# A minibinder against a Thermofilaceae hydrogenase maturation protease

The surface this binder covers on the hydrogenase maturation protease from Thermofilaceae consists of an exposed strand edge, a neighboring helix and the largely hydrophobic patch between them. The 74-residue binder pairs its second strand with that edge and lays its second helix across the patch. All structures and outcomes here come from computation, and none has been measured.

Target sequence: MVFVGIGNPLSGDDGVGFYVARKLIKKGFGEYVVVAGPNPELHIRKIKEKKPDVLILIDAVDMGLKPGCILVAPVPGSEFKPVPISTHSIPLAILVDMLQVKTYLIGIQVEKIEFGAEMSRSVREAGDTITEIITSMLSDRDVA

Starting binder: MKSKEEFEKFKKELQEIADEFNKENPGAEITVKVLRSGDNVTLIIELDKDDGDPSKARKLIVKLLKIFLKYILR

Each round edits the parent, meaning the best design so far.

## Round 1: T to M at position 42, I to L at position 61

With these edits, predicted binding holds about steady versus the parent. On the binder's second strand, M42 keeps threonine's contact with target A73 and also reaches L71 and F80. On the helix, L61 meets target T129 as isoleucine does. The extra contact brings no clear benefit, and the parent stays.

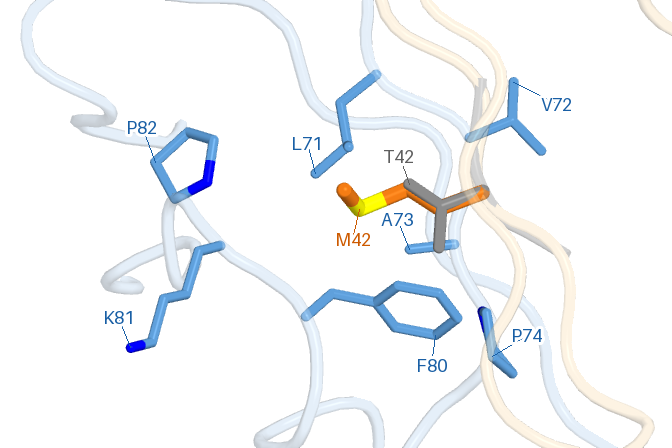
T to M at position 42 near target L71, A73 and F80, with the old side chain gray, the new one orange and target residues blue. Throughout, dashed lines are the polar contacts of just the one model drawn; some don't hold up in repeat predictions, and the text doesn't count them.

## Round 2: E to M at position 46, L to A at position 73

Should these edits be made, recognition of the target is expected to deteriorate sharply. M46 retains glutamate's contacts with target L65 and C69. At the helix end, A73 loses target Y104 and only grazes M1. Uncovering that hydrophobic spot is a plausible cost, though the edit at 46 may contribute.

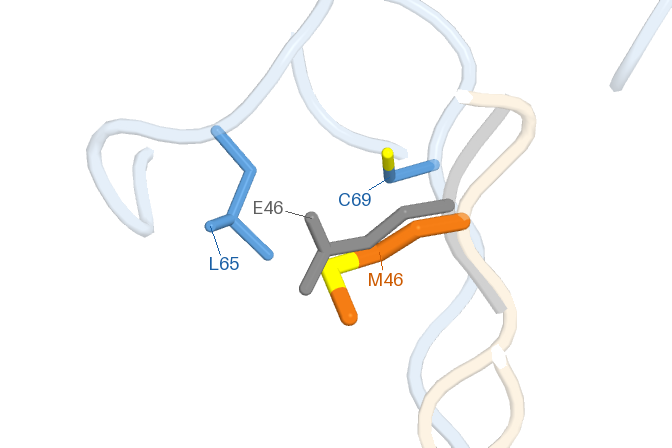
E to M at position 46, with target L65 and C69.

## Round 3: I to F at position 45, L to F at position 73

The thing to know about this pair is that it greatly weakens the modelled interaction. F45 keeps the backbone hydrogen bond to target I70 and adds side-chain contact there. F73 adds target V54 and I56 to M1 and Y104. These gains do not explain the loss, although a ring may crowd the strand pairing.

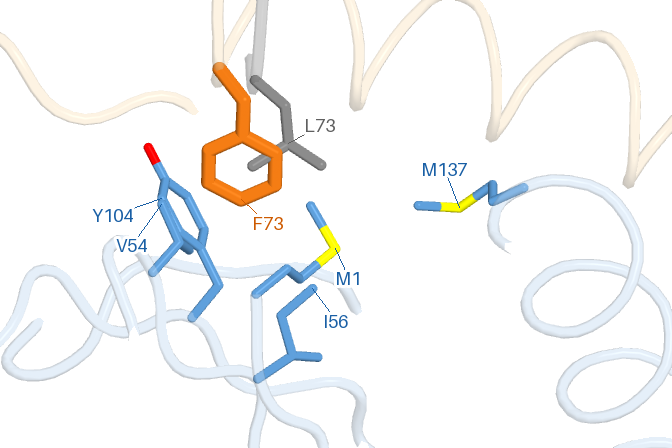
L to F at position 73, with target M1, V54, I56, Y104 and M137.

## Round 4: Q to N at position 15, L to S at position 47

Predicted affinity following these edits turns out essentially unchanged. Position 15, on the first helix, has no lasting target contact either way. Strand position 47 only brushes target K66 and C69 as leucine or serine, so little is at stake. The parent stays.

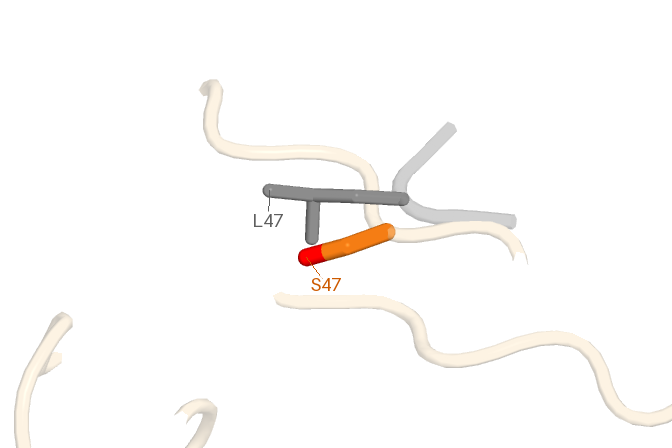
L to S at position 47, with no target residue close enough to draw.

## Round 5: L to R at position 43, F to L at position 68

In silico, these edits should lower affinity drastically. In the parent, L43 forms a backbone hydrogen bond with target V72, and F68 rests against the same valine. The variant cannot be placed reliably, so its contacts are unknown. A charge beside this hydrophobic spot, or the missing ring, could be responsible.

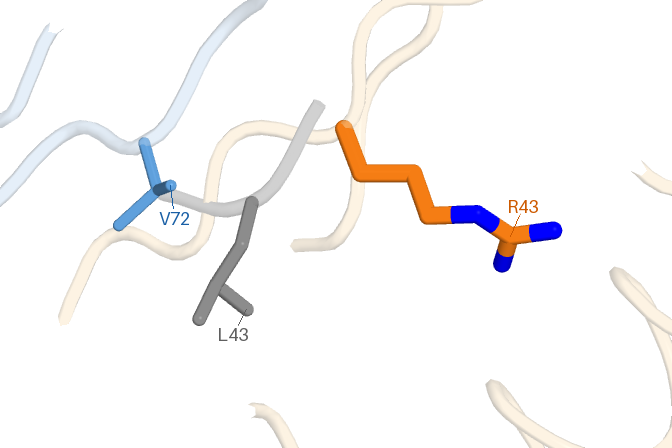
L to R at position 43 near target V72, with the variant laid onto the parent's pose.

## Round 6: V to I at position 62, I to M at position 72

With this pair, predicted binding deteriorates versus the parent. Both positions are on the binder's second helix. I62 keeps target I133 and adds E132, while M72 stays against target Y104 and gains a hydrogen bond to it involving backbone. The contacts leave the decline unexplained.

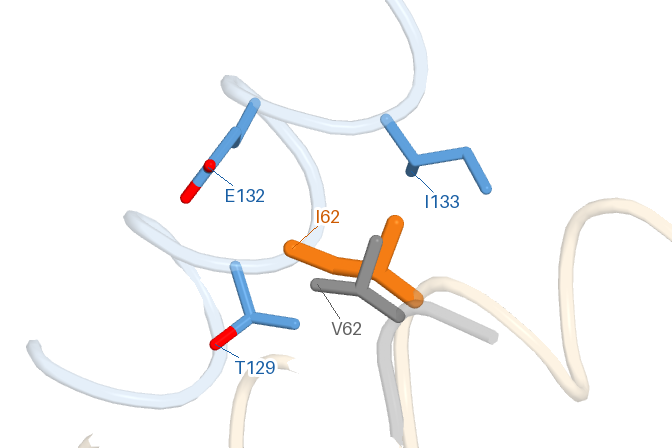
V to I at position 62, with target T129, E132 and I133.

## Round 7: L to Y at position 43, V to E at position 62

Should both edits be made, modelled recognition will deteriorate severely. Y43 preserves the backbone bond to target V72 and leans its side chain there too. E62 still touches target I133 but puts a negative charge near E132. Repulsion is a reasonable suspect, as is tyrosine's bulk.

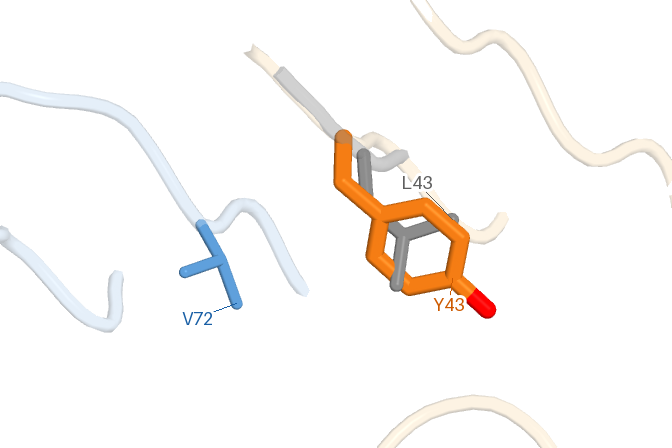
L to Y at position 43, with target V72.

## Round 8: L to I at position 43, I to M at position 45

The thing to know about these strand edits is that they weaken the predicted interaction. I43 and M45 keep their backbone bonds to target V72 and I70, respectively, and each adds side-chain contact with its partner. Hydrophobicity is preserved, so side-chain shape may be what matters.

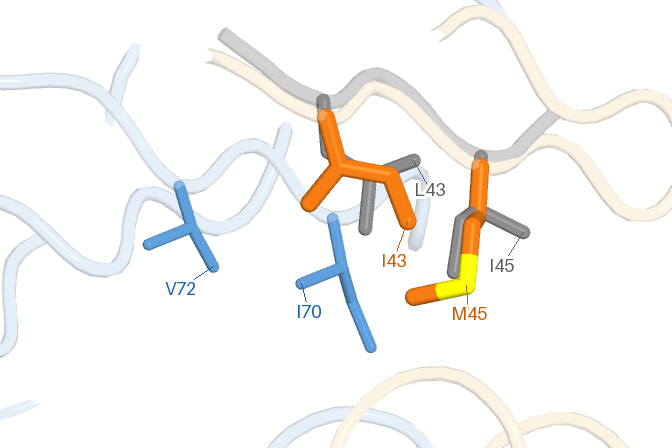
L to I at position 43 and I to M at position 45, with target I70 and V72.

## Round 9: T to S at position 42, L to F at position 69

Computed affinity following these edits turns out higher. S42 keeps target A73 and gains F80. On the helix, L69 meets only target M137, whereas F69 also reaches V72, I106 and I133. The ring probably fills the hollow between the target's sheet and helix, though its share is not isolated. Both edits enter the new parent.

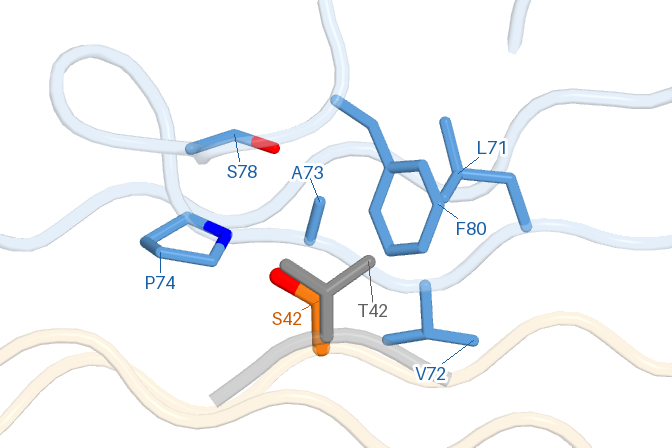
T to S at position 42, with target L71, A73, P74 and F80.

## Round 10: R to E at position 58, F to Y at position 69

In silico, this pair should lower affinity steeply. Binder R58 forms a salt bridge with target E132 and a hydrogen bond to the D128 backbone. E58 loses both and scarcely reaches T129. Y69 gives up target V72, I106 and I133, touching M1 and M137. An acid facing acids and a hydroxyl in a hydrophobic hollow are both plausible penalties.

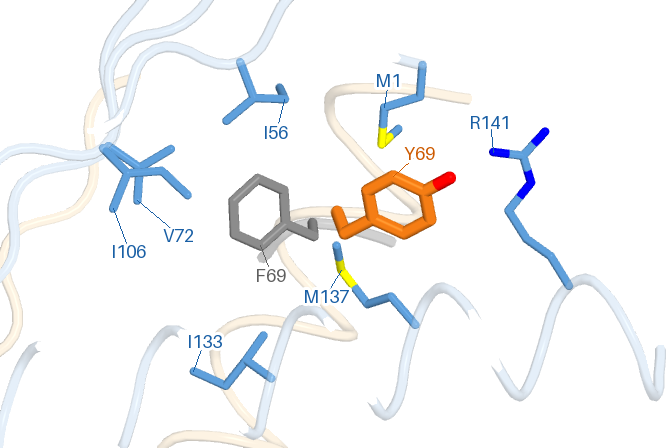
F to Y at position 69, with target M1, V72, I106, I133 and M137.

## Round 11: E to A at position 46, F to W at position 69

With these edits, expected binding deteriorates versus the parent. A46 keeps target C69 but loses target L65. W69 retains target V72 and M137, trading I106 and I133 for I56 and Y104. The larger ring may fit the hollow less well, though the shortened residue 46 could also matter.

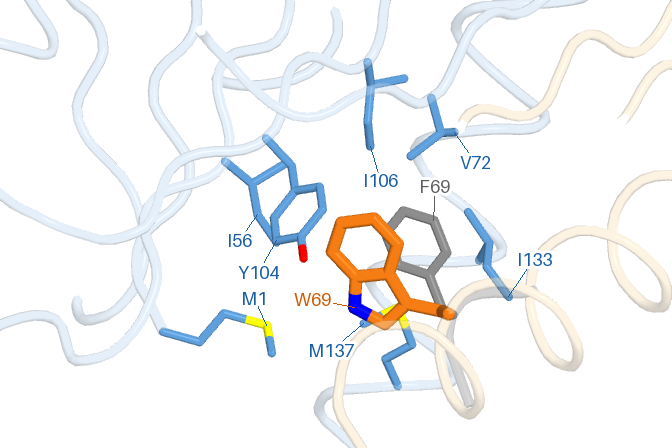
F to W at position 69, with target I56, V72, Y104, I106, I133 and M137.

## Round 12: L to Y at position 43, L to M at position 65

Should this pair be introduced, recognition is predicted to deteriorate greatly. Y43 again keeps its backbone bond and presses against target V72. Binder M65 holds target I133 but exchanges I70 for V72 and I106, while binder F69 loses V72. This suggests crowding around the valine. Tyrosine is shared with round 7, making it a suspect, but it is never tried alone.

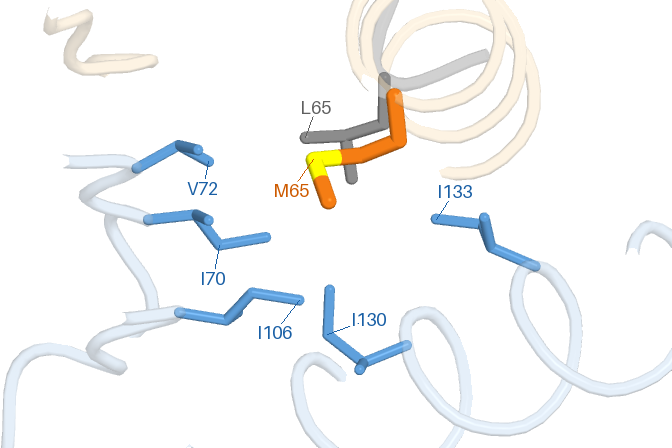
L to M at position 65, with target I70, V72, I106 and I133.

## Round 13: L to F at position 35, L to F at position 73

The thing to know about these edits is that they leave the modelled interaction much as it is. First-strand position 35 meets target F80 either way. F73 adds target M1, I56 and M137 to V54 and Y104. Its apparent tolerance points toward F45 as the problem in round 3, although the parent differs. Neither edit is kept.

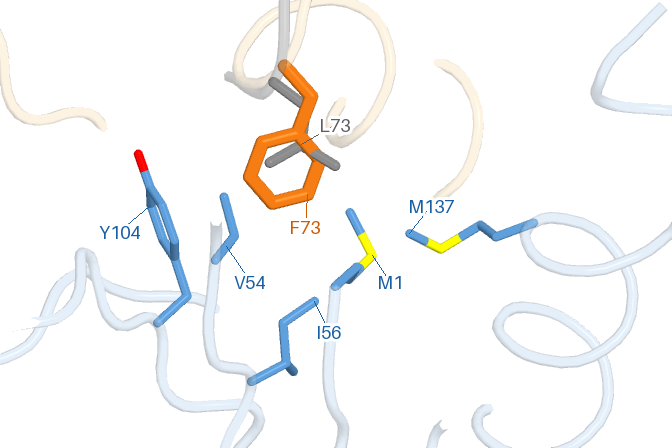
L to F at position 73, with target M1, V54, I56, Y104 and M137.

## Round 14: L to M at position 47, I to V at position 61

Predicted affinity following these edits turns out about the same. M47 remains at the fringe of target K66 and C69, and V61 keeps isoleucine's contact with target T129. These similar side chains appear interchangeable here, and the parent stays.

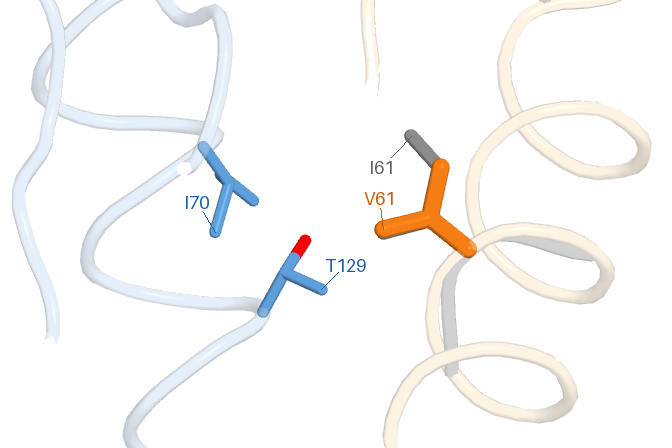
I to V at position 61, with target I70 and T129.

## Round 15: V to A at position 32, I to R at position 61

In silico, these edits should raise affinity. First-strand position 32 has no persistent target contact before or after. R61 leaves target T129, lies along I70 and hydrogen-bonds to the G68 backbone. Binder L47 now meets target G68 and C69, and binder R58 gains a salt bridge to E125. Arginine's reach and polar tip offer a likely explanation, though A32 could act through the fold. Both edits are carried forward.

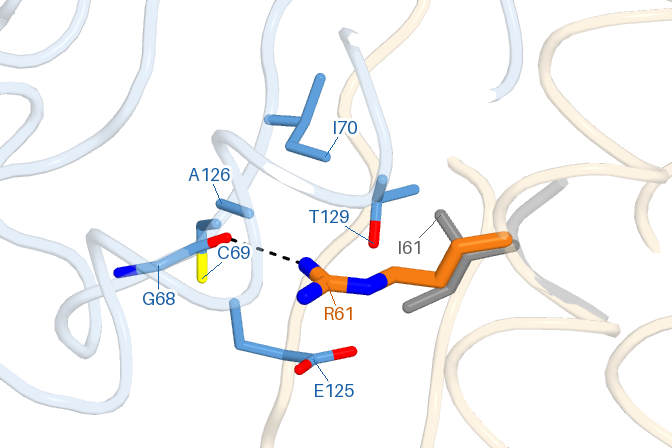
I to R at position 61, with target G68, I70, E125 and T129.

## Round 16: E to D at position 16, N to H at position 40

With this pair, computed binding holds roughly steady versus the parent. First-helix position 16 has no regular target contact, and strand residue H40 meets target P74 as asparagine does. Binder S37 loses target E79 at no evident cost. The parent stays.

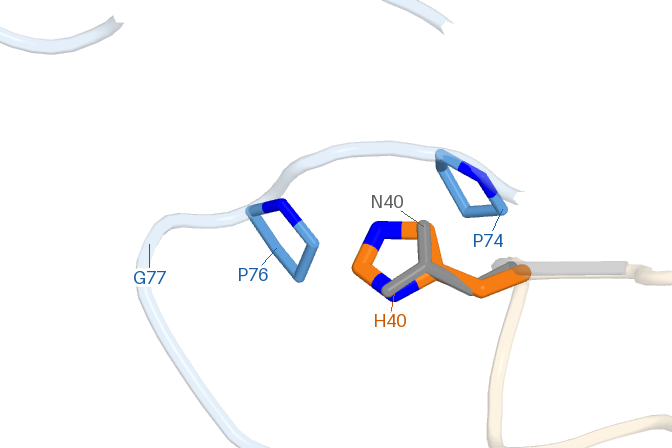
N to H at position 40, with target P74, P76 and G77.

## Round 17: S to T at position 42, R to Y at position 58

Should these edits be made, predicted recognition will deteriorate. T42 keeps serine's contacts with target A73 and F80. Y58 stays against target T129 and hydrogen-bonds to E132 and the D128 backbone, but arginine's salt bridges to E125 and D128 disappear. Losing positive charge is the likelier cause, consistent with round 10.

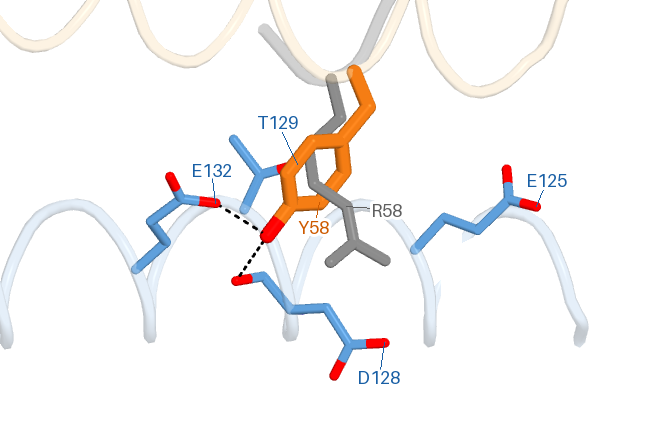
R to Y at position 58, with target E125, D128, T129 and E132.

## The final design

The best design comes from round 15 and is predicted to bind far better than the start, with a confidently modelled interface. It carries V to A at position 32, T to S at position 42, I to R at position 61 and L to F at position 69.

Final binder: MKSKEEFEKFKKELQEIADEFNKENPGAEITAKVLRSGDNVSLIIELDKDDGDPSKARKLRVKLLKIFFKYILR

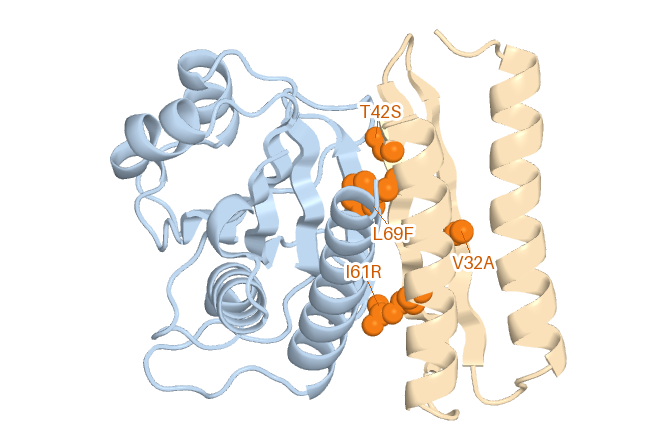
The final complex, with the target pale blue, the binder pale orange and side chains that differ from the start as orange spheres.

## What this target wants

Because edits come in pairs, individual preferences are inferences. The predictions favor a binder strand whose L43 and I45 pair by backbone with target V72 and I70. Every variant replacing either fares worse, even with hydrophobic substitutes.

On the binder helix, they favor hydrophobic L65, F68, I72 and a sizeable residue at 73, with phenylalanine at 69 reaching target V72, I106 and M137. They also favor arginine at 58, facing the acidic target helix, and at 61, reaching the target G68 backbone. Positions 35, 40 and 47 appear more forgiving.

The predictions argue against acids at binder positions 58 and 62, tyrosine or tryptophan at 69, alanine at 73, and charge or extra bulk at 43. Added contact alone is a poor guide to predicted affinity.